Side-chain swaps in a nanobody against a bacterial aldolase

The target is 2,4-dihydroxyhept-2-ene-1,7-dioic acid aldolase from Rhodobacterales.

Target sequence: MPKTIGRVETANSSKYLQQLCKHFAHKITVEHDTHSGRAEFSLGTATLKADDDVLTVEFDLNSAEDTAMAHRVIDSHLEKFAFREQITGLDWSTPAAG

Starting nanobody, numbered sequentially rather than by an antibody scheme: EVQLVESGGGLVKPGGSLRLSCAASGRDFSFYVMAWFRQAPGKEREFVSAITTRGSTYYADSVKGRFTISRDNAKNSLYLQMNSLRAEDTAVYYCAADLPIGDRPWGGDPDYWGQGTLVTVSS

The two are predicted to dock like this:
């Protein structure tokens, strides 16, 4: 199962998690609280976590071909919410086939 | 960000044809589901047609068989060929784009919209 994991250090981790989840809930099934979220995208399931100063998003993708799209979906929305901090996206990694 | 600019609107007689274009600027045009919506005076904006990242097409019942949506990813362009136009097709036509987040790319509100182009079908 292809995975990709992104993270960014920010004191606003919970704020951004909630903004992302509230936005996506207009279009897809999302469950969230102030520190965690799960969103069921057509390309896979995203799990979001907000620690005190880190926002983490893990995607379980249906296909590895969708990795760039998954990054774009999250990063484009985060950039809008986090423009005052000049955050343009997460630091993504794609673990070896796991 | 993507910016969308429509063109090709104008005055046309019933039964006539018109081709709308939408030029997209920004990156990753091929990542977007593209759509046309329209809004007649005094009415809510309504879905007209959509084309997915892989080229599958969808049409509102009112335009099936008369309108054809297409895209050219090399030119960052979206098109709507409108044939057999009727007075009820008179509207401002909007180009729209969204990332393919859900199962139905036009079922939610697209994130990006153009300014619109007016099509008037009148004798």
């Amino acid at each position: 199962m292809p995975k990709t994991i992104g993270r960014v250090e920010t004191a606003n981790s919970s704020k951004y998690l909630q903004q992302l989840c509230k936005h996506f809930a207009h279009k897809i099934t999302v469950e969230h609280d102030t520190h965690s979220g799960r969103a069921e995208f057509s390309l896979g399931t995203a799990t979001l976590k907000a620690d005190d100063d880190v926002l983490t998003v893990e995607f379980d993708l249906n296909s590895a071909e969708d990795t760039a799209m998954a990054h774009r979906v999250i990063d484009s929305h985060l950039e809008k919410f986090a423009f005052r901090e000049q955050i343009t996206g997460l630091d993504w990694s794609t673990p070896a086939a796991g | 960000e993507v910016q969308l600019v429509e063109s090709g609107g104008g005055l046309v007689k019933p039964g006539g044809s018109l081709r709308l274009s939408c030029a997209a600027s920004g990156r990753d045009f091929s990542f977007y589901v593209m759509a046309w919506f329209r809004q007649a005076p005094g009415k809510e904006r309504e879905f007209v047609s959509a084309i997915t990242t892989r080229g599958s097409t969808y049409y509102a019942d009112s335009v099936k068989g008369r309108f054809t949506i297409s895209r050219d990813n090399a030119k960052n362009s979206l098109y709507l060929q409108m044939n057999s136009l009727r007075a009820e097709d008179t509207a401002v036509y909007y180009c729209a784009a969204d990332l393919p987040i859900g199962d139905r790319p036009w079922g939610g509100d697209p994130d990006y919209w153009g300014q619109g182009t007016l099509v008037t079908v009148s004798s």

Nothing here rests on measurement; every structure and every outcome is a computed prediction.

1. It seems from the prediction that the L99Q, G102Y variant binds the target less strongly than the starting design, our first template. In the binder's CDR3 loop, Leu99 rests against target Arg72 and Val73, while Gly102 grazes target Lys27, Ile28 and Ser42. The variant has no reliable placement on the target. A polar amide may suit the leucine's site poorly, or tyrosine may crowd the loop.

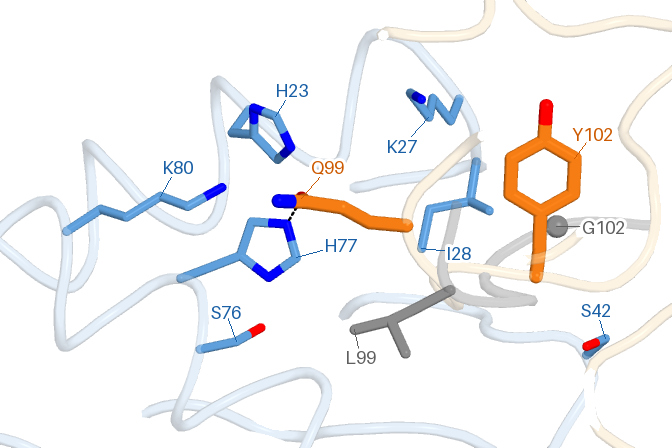
L99Q and G102Y, with old side chains gray, new ones orange, and target residues, including Lys27, Ser42 and His77, blue. Only one of the repeated predictions is pictured each time, with dashes for its possible hydrogen bonds; the text follows the consensus of the predictions, so the two can differ.

2. Given G102I and D111L, the variant is expected to fall short of the template in binding the target. Binder Asp111, in CDR3, forms a salt bridge with target Lys27, which leucine cannot do, and isoleucine puts a branched side chain in place of the flexible Gly102. No dependable complex emerges, and either swap could be responsible.

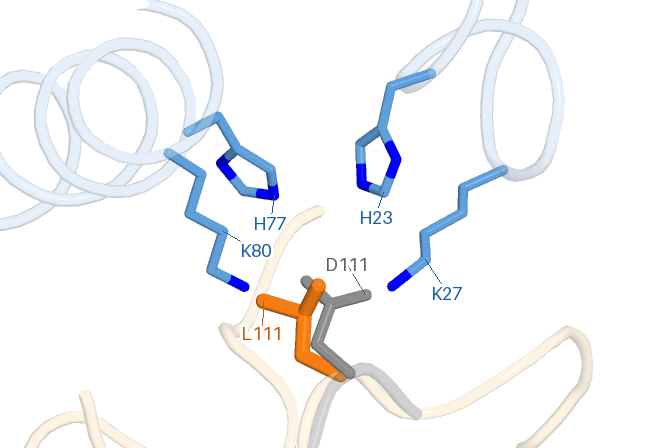
D111L, with the variant laid onto the earlier design's pose, beside target His23, Lys27, His77 and Lys80.

3. The binder bearing V33T and G108P is predicted to stick to the target about as well as the template. Binder position 33, in CDR1, makes no lasting contact as valine or threonine. In CDR3, Pro108 just brushes target His26, where glycine had no steady partner. So small a change at the interface fits the outcome, and neither swap is kept.

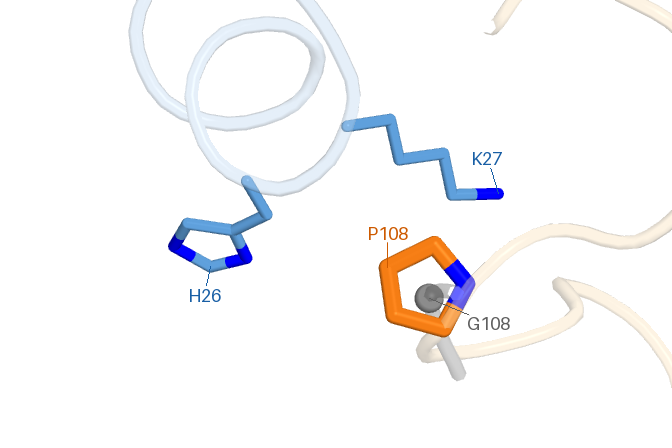
G108P with target His26 and Lys27.

4. Predicted binding after D28M and D98T is worse than that of the template. Each swap removes the acidic half of a salt bridge: binder Asp28 in CDR1 pairs with target Arg72, and binder Asp98 in CDR3 with target Lys27. The variant cannot be placed with confidence. Losing negative charge opposite a basic surface is a plausible cause, though the two bridges need not matter equally.

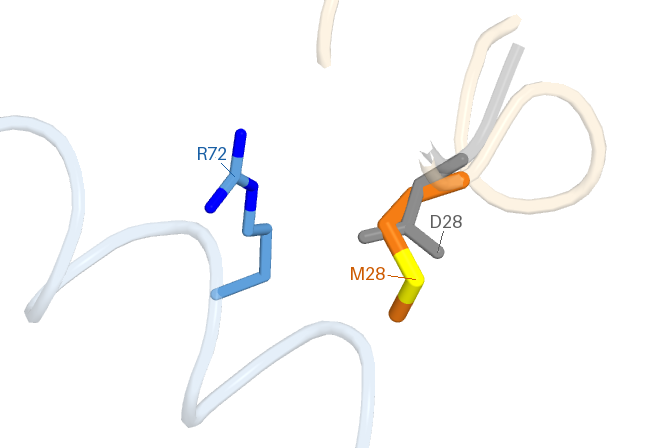
D28M with target Arg72.

5. In this model, G107S and G108P appear to leave the binder better at binding the target. Neither CDR3 glycine has a steady contact, and of their replacements only Ser107 reaches the target, lightly, at Lys27. Elsewhere, binder Asp28 gains packing against target Arg72, and binder Asp111 a hydrogen bond to target His23. Meanwhile binder Ile101 loses its packing with target Ile28, and binder Asp109 its backbone hydrogen bond to target Lys27. Replacing two glycines may stiffen the loop in a useful shape, but that is an inference. This variant becomes the template.

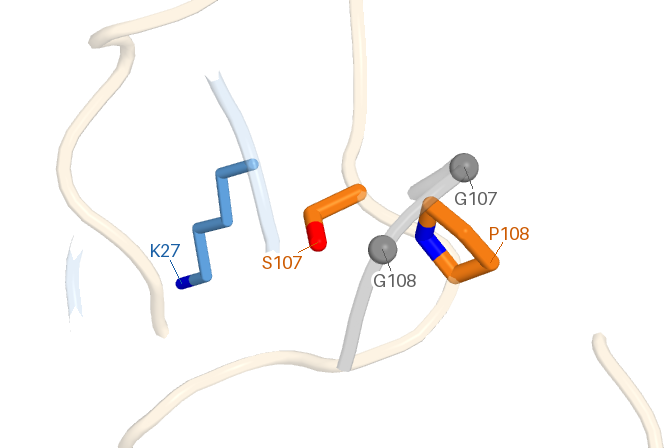
G107S and G108P near target Lys27, with the old binder laid onto the new pose.

6. Probably, R27W and P100Y leave the binder holding the target less tightly than the template, according to the prediction. Binder Arg27, in CDR1, lies close to the like charge of target Arg72, so removing it might ease repulsion. However, binder Pro100 both constrains the CDR3 backbone and leans on target Met69. With no trustworthy pose, we cannot tell whether the lost proline or one of the bulky new rings is the obstacle.

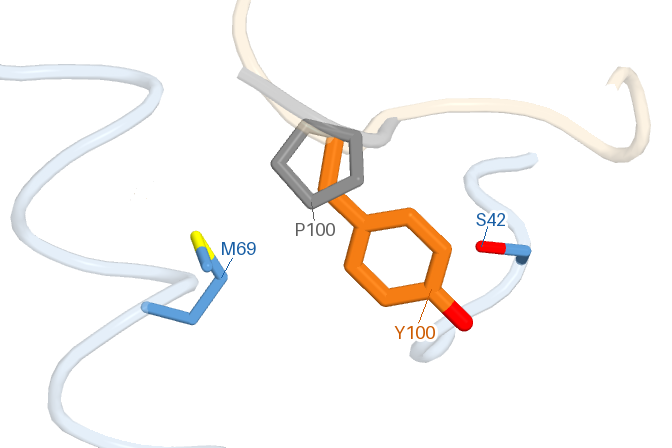
P100Y with target Ser42 and Met69.

7. The P100I, Y112N variant seems, as modelled, to bind less strongly than the template. Where binder Pro100 meets target Met69, Ile100 instead lies against target Phe24, Lys27, Phe41 and His77. Its neighbour Ile101 gives up Phe24, Lys27 and Phe41, which suggests that the loop has slipped and one isoleucine has displaced the other. Binder Asn112 also loses the tyrosine's contact with target Lys80. New contacts, a salt bridge from binder Arg54 to target Glu65 and packing of binder Leu99 against target Met69, apparently do not compensate.

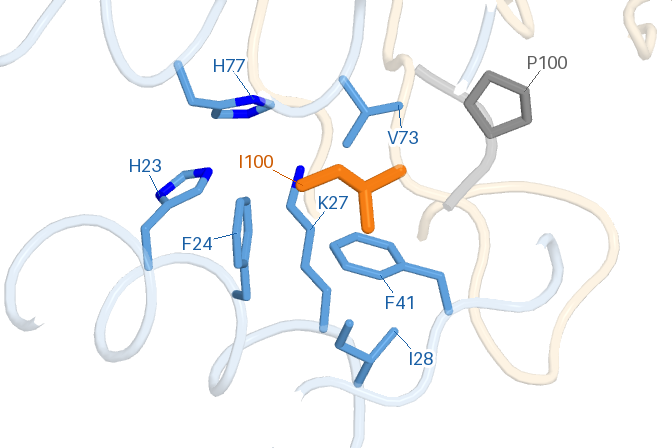
P100I among target Phe24, Lys27, Phe41 and His77.

8. Given F31W and Y32V in CDR1, binding is expected to fall below the template's. Binder Trp31 covers the same target residues as Phe31, namely Ala68, Met69 and Arg72, so the larger ring finds no new partner. Val32 loses the tyrosine's faint contact with target Arg72 and Ser76, and binder Asp28 stops packing against that arginine. A looser fit around Arg72 may be the cost, but neither swap is isolated.

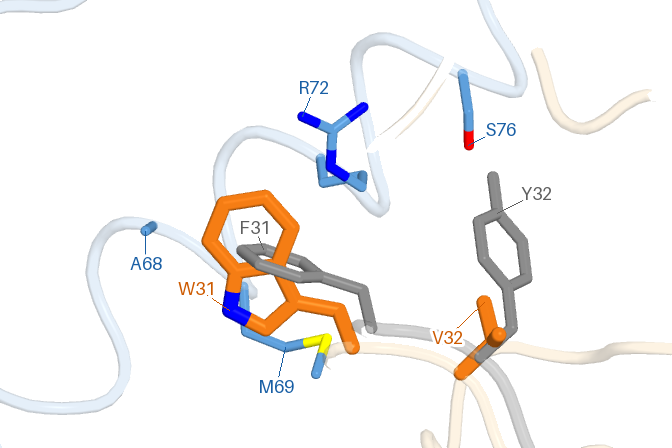
F31W and Y32V with target Ala68, Met69, Arg72 and Ser76.

9. The binder bearing D28M and Y32L sticks to the target about as well as the template in the prediction. Binder Met28 trades the salt bridge for packing along target Arg72 and Ser76, while Leu32 makes no steady contact. The charge at position 28 thus looks replaceable, which casts suspicion on D98T in variant 4, although the template has changed since then. Neither swap is carried forward.

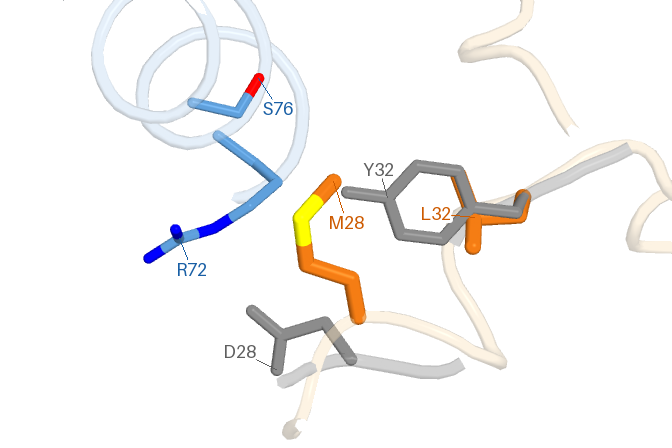
D28M and Y32L with target Arg72 and Ser76.

10. Computed binding after I101L and D111G is far worse than that of the template. Binder Ile101 nestles among target Phe24, Lys27, Phe41 and Val73, with its backbone hydrogen-bonded to target Ser42. Binder Asp111 bridges to target Lys27 and hydrogen-bonds to target His23 and His77. The variant finds no convincing pose. Glycine cannot supply that polar network, and leucine, though similarly hydrophobic, branches differently and may fit less well.

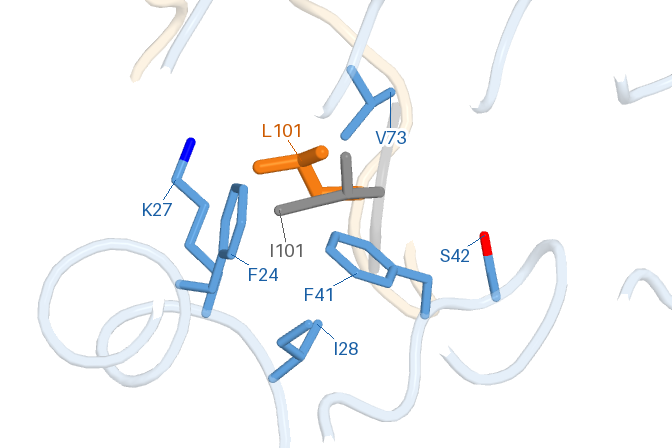
I101L among target Phe24, Lys27, Phe41, Ser42 and Val73.

11. In this model, Y32N and D109S appear to leave the binder much worse at binding than the template. Binder Tyr32 only skims target Arg72 and Ser76, and binder Asp109, in CDR3, only skims target Lys27, yet the variant has no reliable placement. These slight contacts do not explain so large a loss. An effect on loop shape or overall charge is possible.

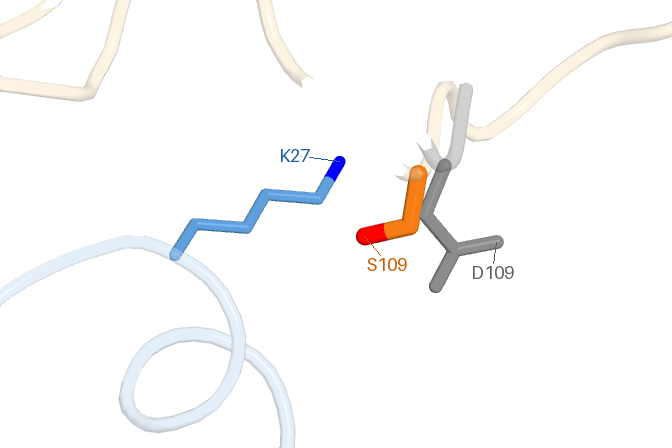
D109S with target Lys27.

12. Probably, L99Q and D111N leave the binder attached far less tightly than the template, as computed. Glutamine brings a polar group to the leucine's site on target Arg72 and Val73. Asparagine keeps the size of binder Asp111 and can still hydrogen-bond, but it has no charge to pair with target Lys27. No dependable complex results, and both the lost hydrophobic contact and the lost charge may contribute.

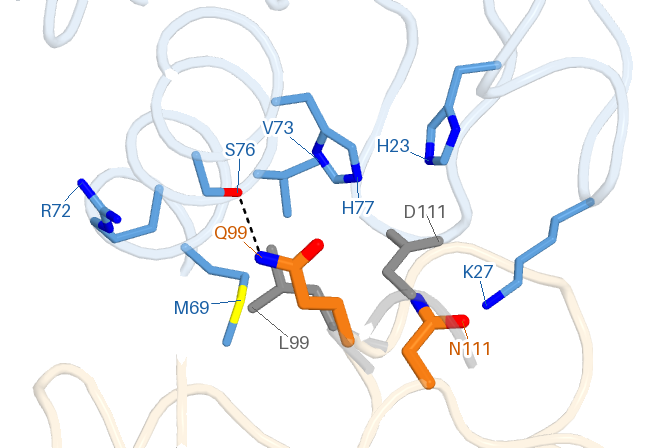
L99Q and D111N with target His23, Lys27, Arg72, Val73 and His77.

13. It seems from the prediction that the L99D, G102M variant binds far less strongly than the template, and its pose is uncertain. Aspartate at binder position 99 might look like a partner for target Arg72, but the site also includes target Val73, and burying a charge against a nonpolar group is generally costly. Methionine adds bulk where binder Gly102 lightly meets target Ile28 and Ser42, so it may share the blame.

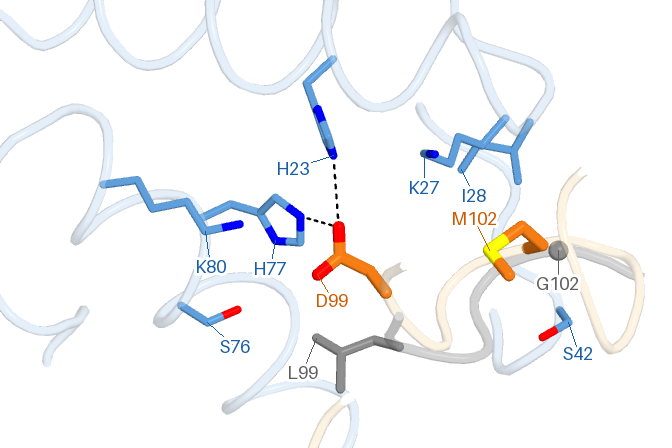
L99D and G102M with target residues including Lys27, Ile28, Ser42 and His77.

14. Given I101A and S107W, the variant is expected to fall far short of the template in binding. Alanine is probably too small to fill the space that binder Ile101 occupies between target Phe24, Phe41 and Val73. Tryptophan places a large ring where binder Ser107 just reaches target Lys27. Without a credible pose, an unfilled pocket and a crowded loop both remain possible explanations.

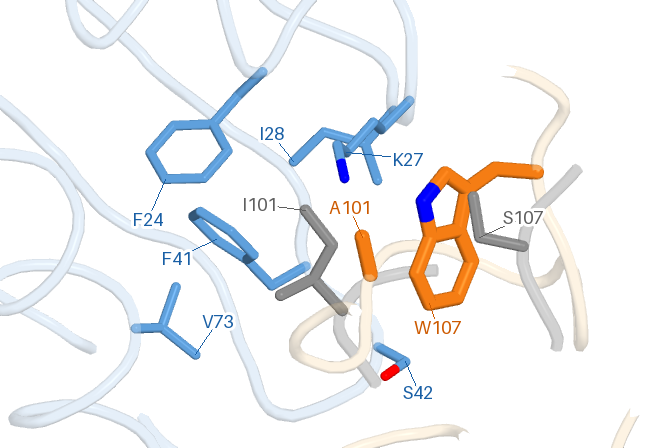
I101A and S107W with target Phe24, Lys27, Phe41 and Val73.

15. The binder bearing L99D and I101F is predicted to stick far worse than the template, and it cannot be placed reliably. A charge again replaces the leucine beside target Val73, while phenylalanine may be too large for the isoleucine's place by target Phe24 and Phe41. Since L99D also accompanies a large loss in variant 13, this result says little about the phenylalanine alone.

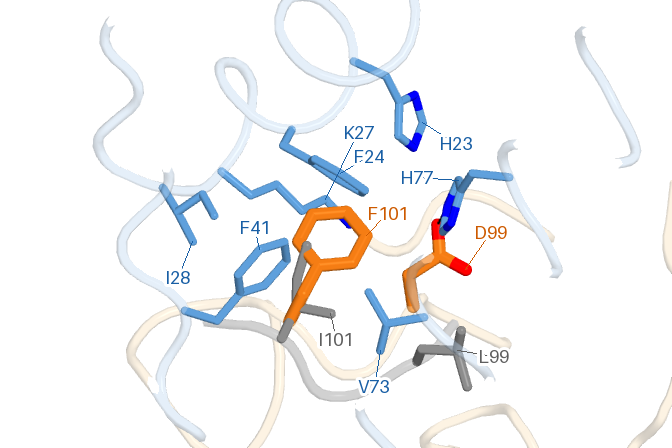
I101F and L99D with target Phe24, Phe41, Val73 and His77.

16. Modelled binding after D28S and D111E is about on par with that of the template. Binder Ser28 loses the salt bridge and keeps only a glancing contact with target Arg72. The longer Glu111 retains the hydrogen bond to target His77, drops the one to His23, and moves its salt bridge from target Lys27 to Lys80. With a lysine available in either arrangement, this site seems to accept either acid. The template stays unchanged.

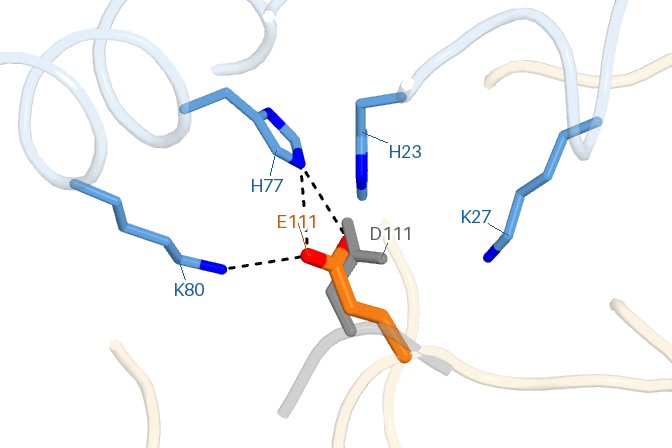
D111E with target His23, Lys27, His77 and Lys80.

17. In this model, L99F and W106Y appear to leave the binder far better at binding than the template. Binder Phe99 keeps the leucine's contacts with target Arg72 and Val73 and extends to Met69, Ser76 and His77 along the same helical face. Position 106, also in CDR3, has no steady contact before or after, and binder Asp109 regains its backbone hydrogen bond to target Lys27. The broad, nonpolar ring at 99 is the likelier source of the gain, though an indirect effect of Tyr106 cannot be excluded. Both swaps enter the template.

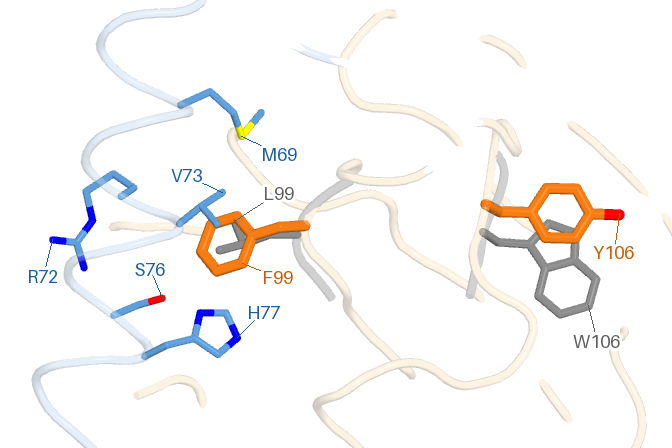
L99F and W106Y with target Met69, Arg72, Val73, Ser76 and His77.

18. Probably, F99V and Y112N leave the binder holding the target far less tightly than the new template, by this prediction. Valine is hydrophobic but likely too short to span the target helix from Met69 to His77 as binder Phe99 does. Asparagine removes the ring of binder Tyr112, which lightly touches target Ser76, His77 and Lys80. No reliable pose remains to separate the two effects, and neither swap is kept.

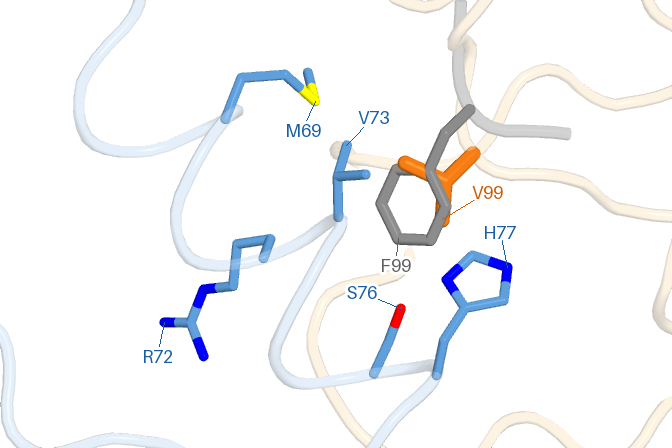
F99V with target Met69, Arg72, Val73, Ser76 and His77.

The best design overall is variant 17, which carries L99F, W106Y, G107S and G108P. It is predicted to bind far better than the starting nanobody, and its interface is modelled with confidence.

Final sequence: EVQLVESGGGLVKPGGSLRLSCAASGRDFSFYVMAWFRQAPGKEREFVSAITTRGSTYYADSVKGRFTISRDNAKNSLYLQMNSLRAEDTAVYYCAADFPIGDRPYSPDPDYWGQGTLVTVSS

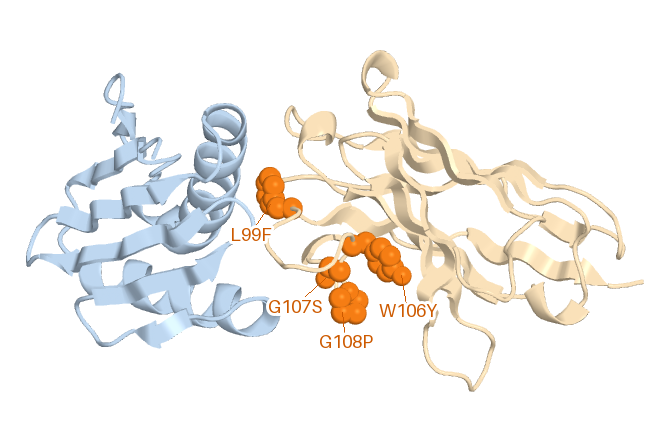
The whole final complex, with the target pale blue, the binder pale orange, and side chains that differ from the start as orange spheres.

The predictions favor a binder whose CDR3 supplies a hydrophobic centre. At position 99 they favor phenylalanine, lying along the target helix from Met69 to His77. Binder Pro100 rests on target Met69, and binder Ile101 fits against target Phe24, Lys27, Phe41 and Val73, while the backbone of binder residues 100 to 102 hydrogen-bonds to target Ser42. From CDR1, Phe31 adds an aromatic contact with target Ala68, Met69 and Arg72.

Around this centre, the predictions favor keeping acids: binder Asp98 facing target Lys27, and aspartate or glutamate at 111 facing the target's lysines and histidines. Serine and proline together at binder positions 107 and 108 are preferred to two glycines, perhaps for loop shape. Position 28 is more permissive, with methionine and serine each appearing in a variant of about unchanged predicted binding.

Because every variant carries two swaps, the warnings are provisional. The predictions argue against a small, polar or charged side chain at binder position 99, replacement of Pro100 or Ile101, bulk at Gly102, and loss of the charge at 98 or 111. They also advise care with lightly contacting binder residues such as Tyr32, Asp109 and Tyr112, where small, neutral polar replacements accompany weaker predicted binding.